The target is a YhcH/YjgK/YiaL family protein from Shewanella.

Target sequence: MILDSLANRHLYSNLHPRLKLALEFVATTDFSQLAKGVHKVDGDKLLAIINEYETKPQDQEMFEVHRRYADVQYVISGHEEFGYLPFHGQDADIAYDSERDFAKFDYEKHQHQAGFMPLNPGVFAIFFPGDMHMAATLDTPVAVRKVVMKVQLED

Starting minibinder sequence: SEVTEIKMVPLELPKEEKDELARRAREFGIPVAPDSDGRLVLFLNAASEKGRALIAVADANPDASDEELARKFREILQ

Structure prediction before any mutation:
Amino acid sequence: MILDSLANRHLYSNLHPRLKLALEFVATTDFSQLAKGVHKVDGDKLLAIINEYETKPQDQEMFEVHRRYADVQYVISGHEEFGYLPFHGQDADIAYDSERDFAKFDYEKHQHQAGFMPLNPGVFAIFFPGDMHMAATLDTPVAVRKVVMKVQLED
Amino acid sequence: SEVTEIKMVPLELPKEEKDELARRAREFGIPVAPDSDGRLVLFLNAASEKGRALIAVADANPDASDEELARKFREILQ
Repeated sequence: MILDSLANRHLYSNLHPRLKLALEFVATTDFSQLAKGVHKVDGDKLLAIINEYETKPQDQEMFEVHRRYADVQYVISGHEEFGYLPFHGQDADIAYDSERDFAKFDYEKHQHQAGFMPLNPGVFAIFFPGDMHMAATLDTPVAVRKVVMKVQLED
Repeated sequence: SEVTEIKMVPLELPKEEKDELARRAREFGIPVAPDSDGRLVLFLNAASEKGRALIAVADANPDASDEELARKFREILQ
């Protein structure tokens, strides 16, 4: 997992060519011109997903892992918190769904091993395949507009 | 429910031309990135007027050099 200022994105550009493109896409896009939904930036290898929602308390969300895609998450407007803990083979409460690319884990079972941190405009998070994470949380409902770049790391 | 496709256009250009085209693209809200080979990549969206115009120019000029295509793009991005 990476959490950093968008201004520092160049520190991570050499991790993968598609991560470089994803970070620059986030940094240079005027998101007022991108509609809610899925935008295929490079077929299924690089997607820009524009989501709009209200945050929910942590205990109303689940942790998840992905297997095929890394996430680059960036809040366009609003603010939220995300949770993170290392994945090391914990049993899923919802089995892996290969079409949606996730497995899910109950909040109560994992909350004491997780760190929760703010995700605000100007900051990005990267969740690699296998990072257990929970997004879109806050005790008070906040309207959020967020881009999630889905980045396929293997060809 | 809506899924769109973005056209990536990689251009190998001299540094000065690359920097100028990148500056113009940003002024019109067109995302740009350097790729691993140092080319300028424009991310063209058919949902916008400028994006459609650039896609049309790229499609109409499959044999143009990158410098020729960049000149045509700059004419649209003014």

All structures and outcomes here are computed rather than measured, so every statement about binding is a prediction drawn from a model of the interface.

The first variant, K15R, is computed to be neutral relative to the reference, the best design so far, which at this point is the starting sequence. Position 15 lies in the binder's first helix, where neither lysine nor arginine makes a lasting contact with the target. The mutation also preserves the positive charge, so little changes, and the reference is retained.

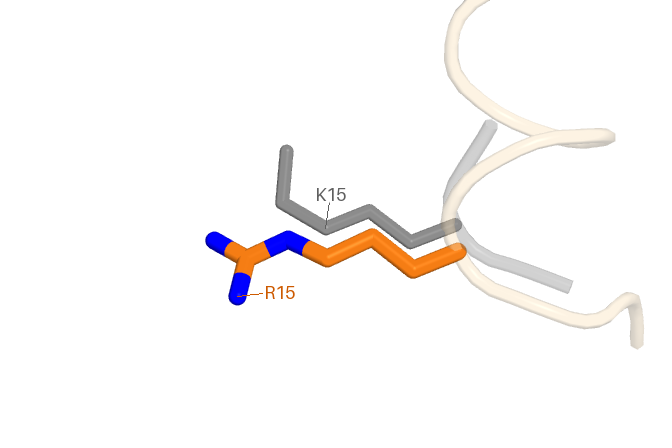
Close-up of K15R, with no target residue near enough to draw; in the close-ups the old side chain is gray, the new one orange and target residues blue. The close-ups each come from a single predicted structure, whose polar contacts are dashed; some don't hold up in repeat predictions, and the text doesn't count them.

K15R+V32L is favored by the calculation. R15 again stays clear of the target, and since that mutation was neutral alone, the gain probably comes from V32L. Position 32, in the binder's second strand, forms a backbone hydrogen bond to target T28 with either valine or leucine, so the contacts do not explain the improvement. The double mutant becomes the reference.

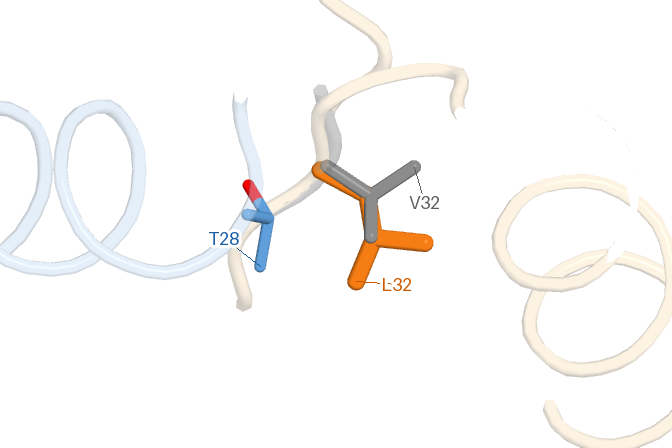
Close-up of V32L with target T28.

P10A is strongly favored by the calculation. Neither proline nor alanine at this position in the binder's first strand makes steady contact with the target, but new contacts appear elsewhere: binder D35 forms a backbone hydrogen bond with target K20, and binder V41 rests against target L21. Proline restricts backbone geometry and lacks an amide hydrogen, so its removal may let the binder settle more closely against the target helix. P10A is carried forward.

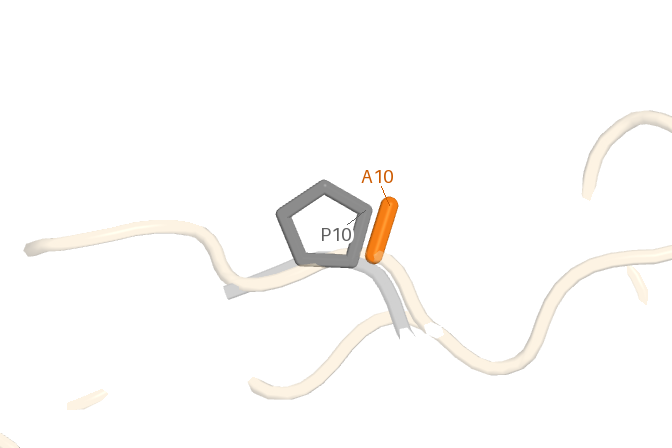
Close-up of P10A, with no target residue near enough to draw.

F43Y is computed to be highly unfavorable. In the reference, F43 projects from the binder's third strand onto a hydrophobic patch formed by target L21, F25 and V41. With tyrosine, the model finds no reliable placement for the binder. A hydroxyl group in nonpolar surroundings generally needs a hydrogen-bonding partner, and it may fail to reach one in this particular design. The reference keeps F43.

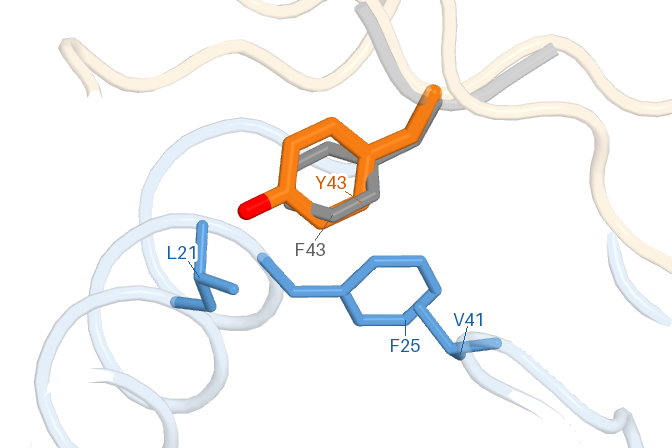
Close-up of F43Y with target L21, F25 and V41.

The calculation strongly disfavors L32K. The reference holds target T28 through the backbone of binder L32, whereas the lysine variant has no well-defined bound arrangement. Lysine could in principle make the same backbone bond, so that contact does not account for the loss. The long, charged side chain may instead disturb the binder locally. Leucine stays.

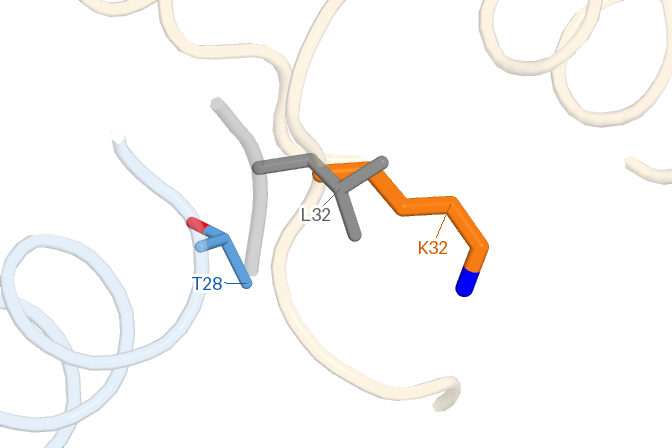
Close-up of L32K with target T28.

M8Q+L32M is also computed to be highly unfavorable. In the reference, M8 of the binder's first strand lies against target L21, V41 and D42, and binder L32 bonds to target T28. The variant cannot be positioned with confidence. Placing a polar amide against leucine and valine is a plausible cost, but the effects of the two mutations cannot be separated, and neither is kept.

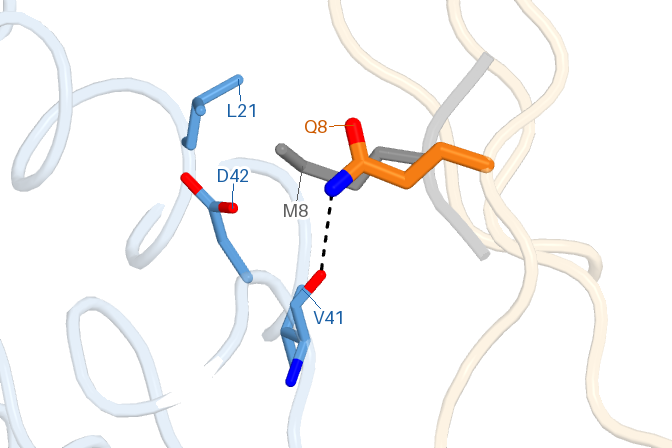
Close-up of M8Q with target L21, V41 and D42.

P34I is computed to be favorable. The proline, in the binder's second strand, leans on target E24, while the isoleucine instead forms a backbone hydrogen bond with target K20. Binder S36 gains contact with target P17, binder D35 gives up its own bond to K20, and binder E5 leaves target K40. Releasing the proline's constraint may allow this segment to lie better along the target helix. The variant becomes the reference.

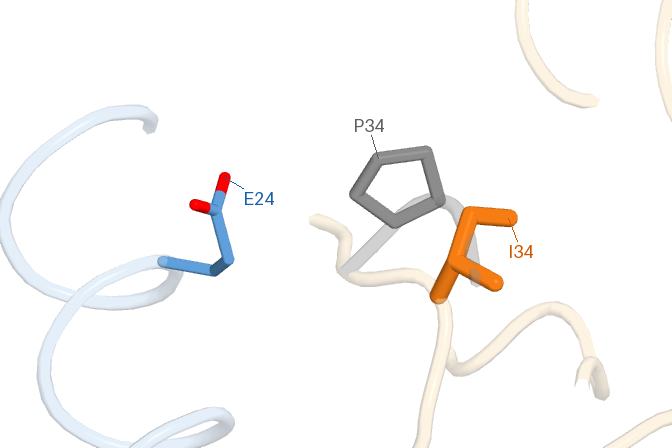
Close-up of P34I with target E24.

P31Y+I34E is heavily disfavored by the calculation. In the reference, binder P31 sits in a loop against target T28 and T29, and binder I34 bonds to target K20. No dependable complex emerges for the variant. Tyrosine may be too large for the proline's site, and glutamate may bring a negative charge close to target E24, but either mutation could be responsible. Both are discarded.

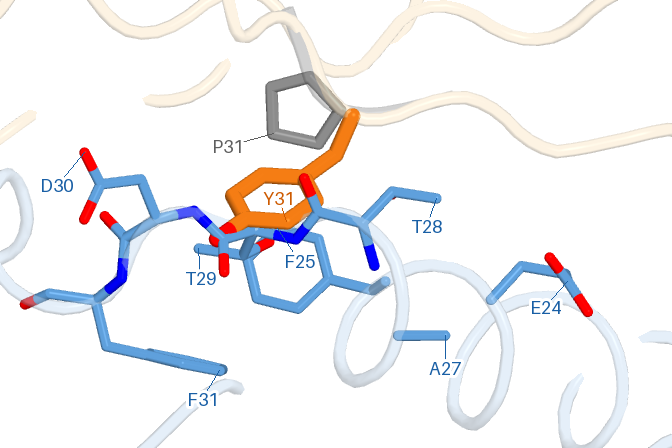
Close-up of P31Y, with the variant laid onto the earlier design's pose, showing target residues including E24, F25, T28 and T29.

On its own, P31I is computed to be very unfavorable. The contact of binder P31 with target T28 and T29 gives way to a model in which the binder's position is uncertain. Isoleucine is nonpolar too, so nonpolar character is evidently not enough. The site probably suits the compact ring of proline, the loop shape it imposes, or both. The reference is unchanged.

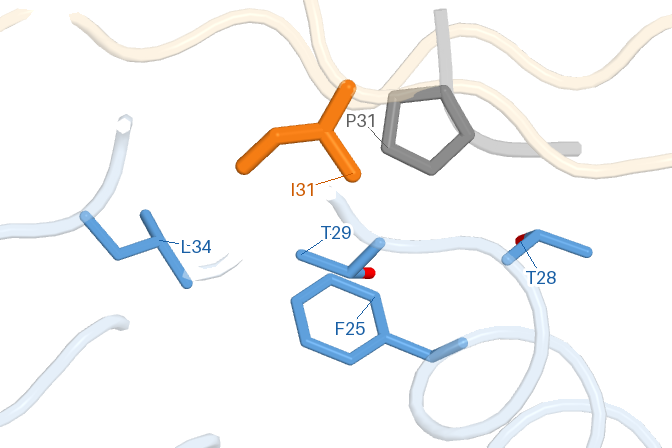
Close-up of P31I with target F25, T28, T29 and L34.

A33K is strongly disfavored by the calculation. A33, in the binder's second strand, lies against target E24. A lysine might be expected to pair with that glutamate, yet the variant yields no trustworthy pose. The likely inference is that the strand runs too close to the target helix to accommodate a long side chain, whatever its charge. Alanine is retained.

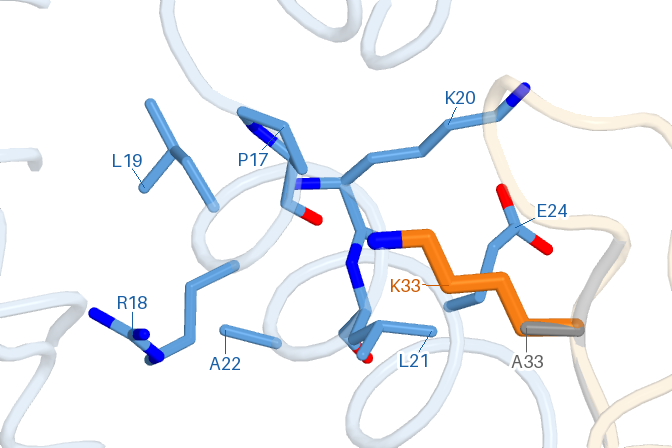
Close-up of A33K, with the variant laid onto the earlier design's pose, showing target residues including P17, K20, L21 and E24.

The calculation finds F43M highly unfavorable. Methionine still touches target F25 and V41 but loses the phenylalanine's contact with target L21. The surroundings shift as well: binder I6 leaves target F25, binder P31 moves from target T28 to F25, and binder S36 leaves target P17. Binder E5 and I6 gain side contacts with target K40, without making up the difference. A flexible chain appears to fill this patch less well than a broad aromatic ring, and F43 stays.

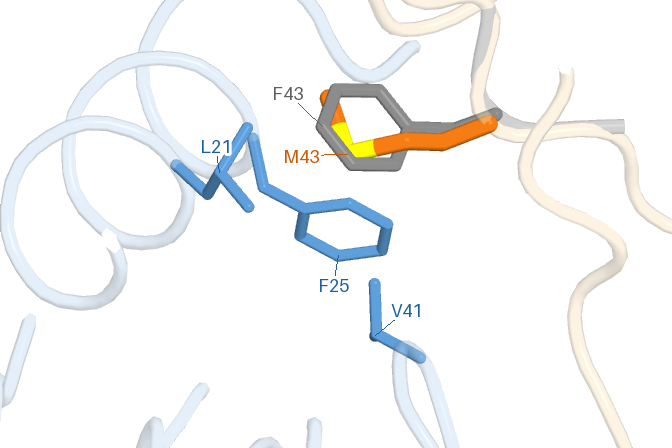
Close-up of F43M with target L21, F25 and V41.

P31G is computed to be unfavorable, though less severely than P31I. Glycine only grazes target T28 and T29, where proline rests firmly. Binder N45 gains a hydrogen bond to the backbone of target Q33, but binder I6 loses target F25 and binder S36 loses target P17. Removing the ring probably costs both contact surface and loop rigidity. The mutation is not adopted.

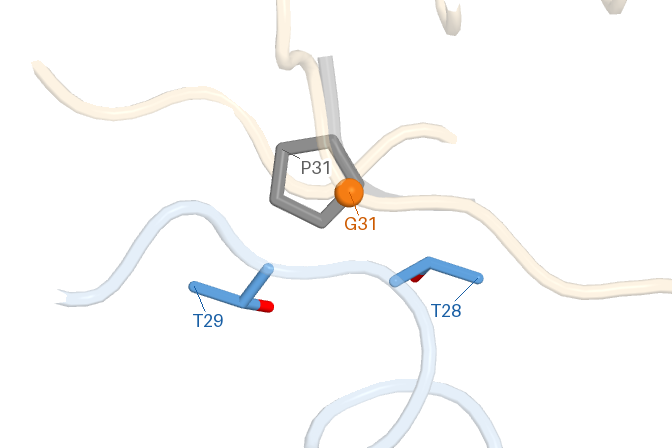
Close-up of P31G with target T28 and T29.

A33N is strongly disfavored by the calculation. Whereas alanine meets target E24, asparagine lies against target T28 and hydrogen-bonds to its backbone. Meanwhile, binder E2 loses a backbone bond with target V38, binder M8 loses target D42, and binder P31 loses T28. As with lysine, the larger side chain seems to displace the binder, and the new hydrogen bond does not repay the loss. The reference keeps A33.

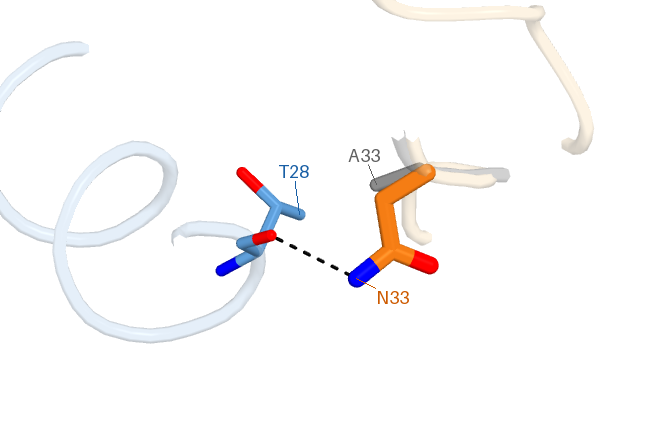
Close-up of A33N with target T28, the old binder laid onto the new pose.

T4N+L32S is computed to be about neutral. In the binder's first strand, N4 preserves the threonine's backbone bonds with target V38 and K40 and its hydrogen bond to target H39, and it also leans on H39. Binder S32 preserves the backbone bond to target T28. Elsewhere, binder I6 trades side contact with target F25 for K40, binder M8 loses target L21, and binder E2 loses its bond with V38. Both mutated positions act largely through the backbone, which may explain the tolerance, although opposing effects could be canceling. The reference stands.

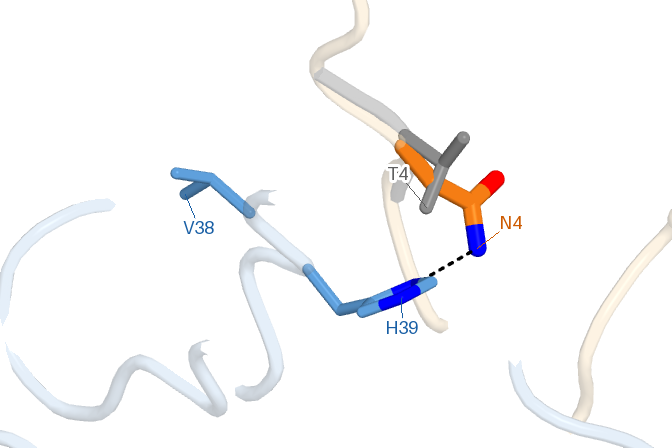
Close-up of T4N with target V38 and H39.

V3I+P31L is computed to be highly unfavorable. In the reference, V3 of the binder's first strand touches target K40, and binder P31 meets target T28 and T29. The variant has no convincing bound arrangement. The result agrees with the earlier replacements of P31, making P31L the likelier cause, but V3I is not tested alone. Neither mutation is carried forward.

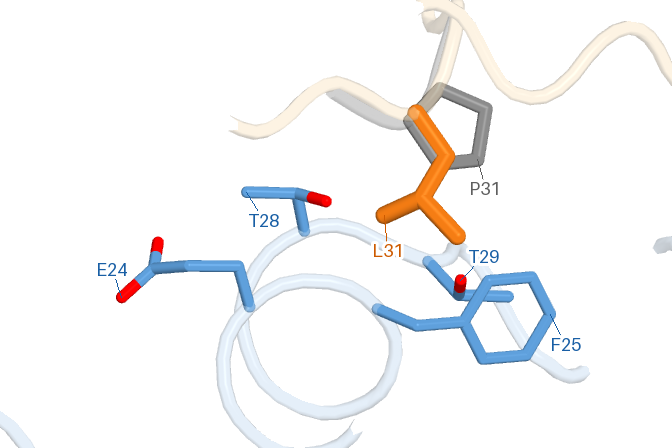
Close-up of P31L, with the variant laid onto the earlier design's pose, showing target E24, F25, T28 and T29.

N45T is neither favored nor disfavored by the calculation. In this binder loop, asparagine just brushes target Q33 and L34, and threonine brushes only L34. Binder A47 gains contact with Q33, while binder M8 loses target L21. Exchanging small polar residues at the rim of the interface appears to matter little, and the reference remains.

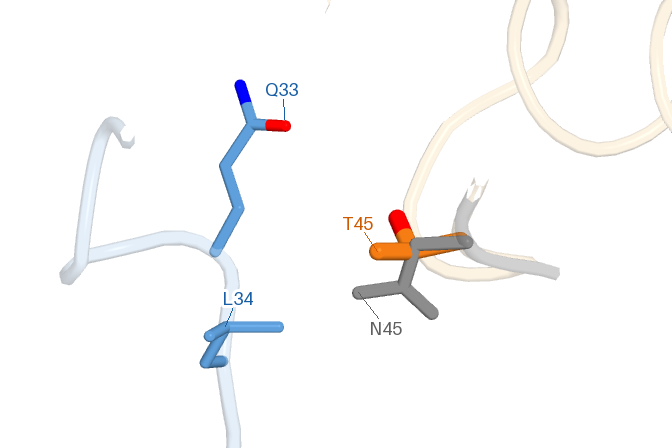
Close-up of N45T with target Q33 and L34.

F43Y, now made in the current reference, is computed to be roughly neutral. Tyrosine keeps the ring's contacts with target F25 and V41, and in place of the phenylalanine's nonpolar contact with target L21 it hydrogen-bonds to that residue's backbone. The earlier, strongly disfavored F43Y variant differs only in having proline at binder position 34. P34I may therefore permit a pose in which the hydroxyl finds a partner, a reminder that a mutation's effect can depend on its background. With no gain, F43 is retained.

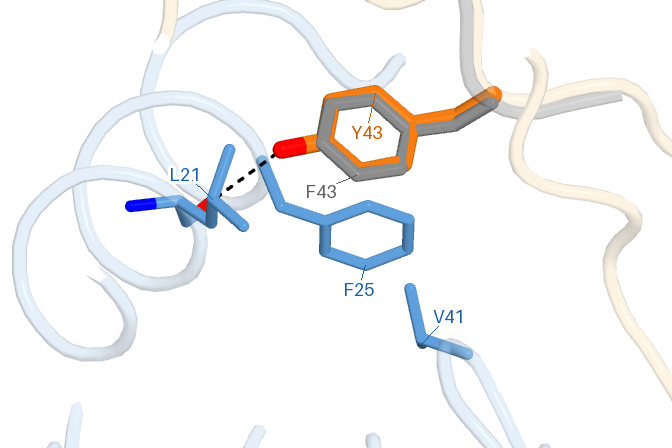
Close-up of F43Y with target L21, F25 and V41.

The calculation is essentially indifferent to T4S. Like threonine, serine at binder position 4 pairs through its backbone with target V38 and K40 and hydrogen-bonds to target H39. The threonine's methyl group thus seems to contribute little. The reference is unchanged.

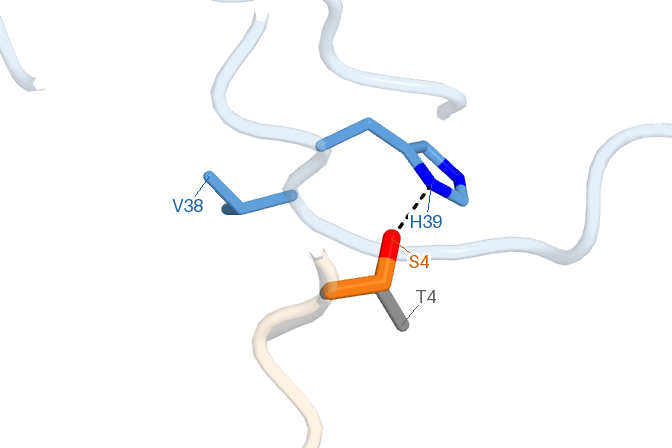
Close-up of T4S with target V38 and H39.

E2D is computed to make little difference. Near the binder's N terminus, E2 forms a backbone hydrogen bond with target V38, whereas aspartate makes only glancing contact there. This bond, at the end of the strand pairing, appears to be dispensable. The mutation is not kept.

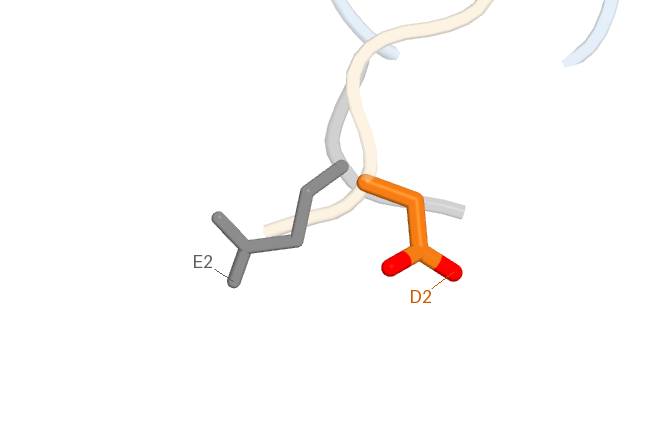
Close-up of E2D, with no target residue near enough to draw.

The best design overall carries P10A+K15R+V32L+P34I. It is strongly favored over the starting design by the calculation, and its interface is predicted with confidence.

Final sequence: SEVTEIKMVALELPREEKDELARRAREFGIPLAIDSDGRLVLFLNAASEKGRALIAVADANPDASDEELARKFREILQ

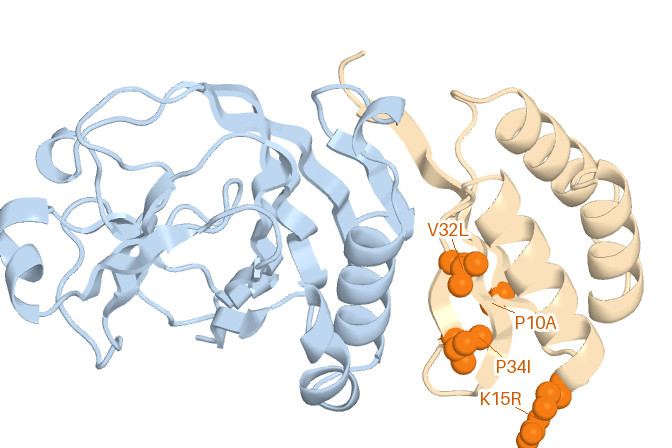
The whole final complex, with the target pale blue, the binder pale orange and the side chains that differ from the start shown as orange spheres.

For this target, the predictions favor a binder that pairs a strand with target V38 to K40 and covers the adjoining hydrophobic patch of L21, F25 and V41. Binder T4 and I6 supply the central backbone pairing, and a small polar residue, threonine or serine, serves at position 4 beside target H39. The nonpolar side chains of binder I6, M8 and F43 cover the patch. Position 43 is best served by an aromatic ring: phenylalanine is the safer choice, tyrosine is tolerated only in the design carrying P34I, and methionine is disfavored.

Along the target helix, the predictions favor proline at binder position 31, against target T28 and T29, and alanine at position 33, against target E24. Binder positions 32 and 34 bond through their backbones to target T28 and K20, with leucine and isoleucine the preferred residues among those tried. Alanine is preferred to proline at binder position 10, even without a direct contact, while conservative changes at positions 2, 15 and 45 matter little. The changes to avoid are replacing P31, enlarging A33, placing lysine at position 32 and removing the ring at position 43.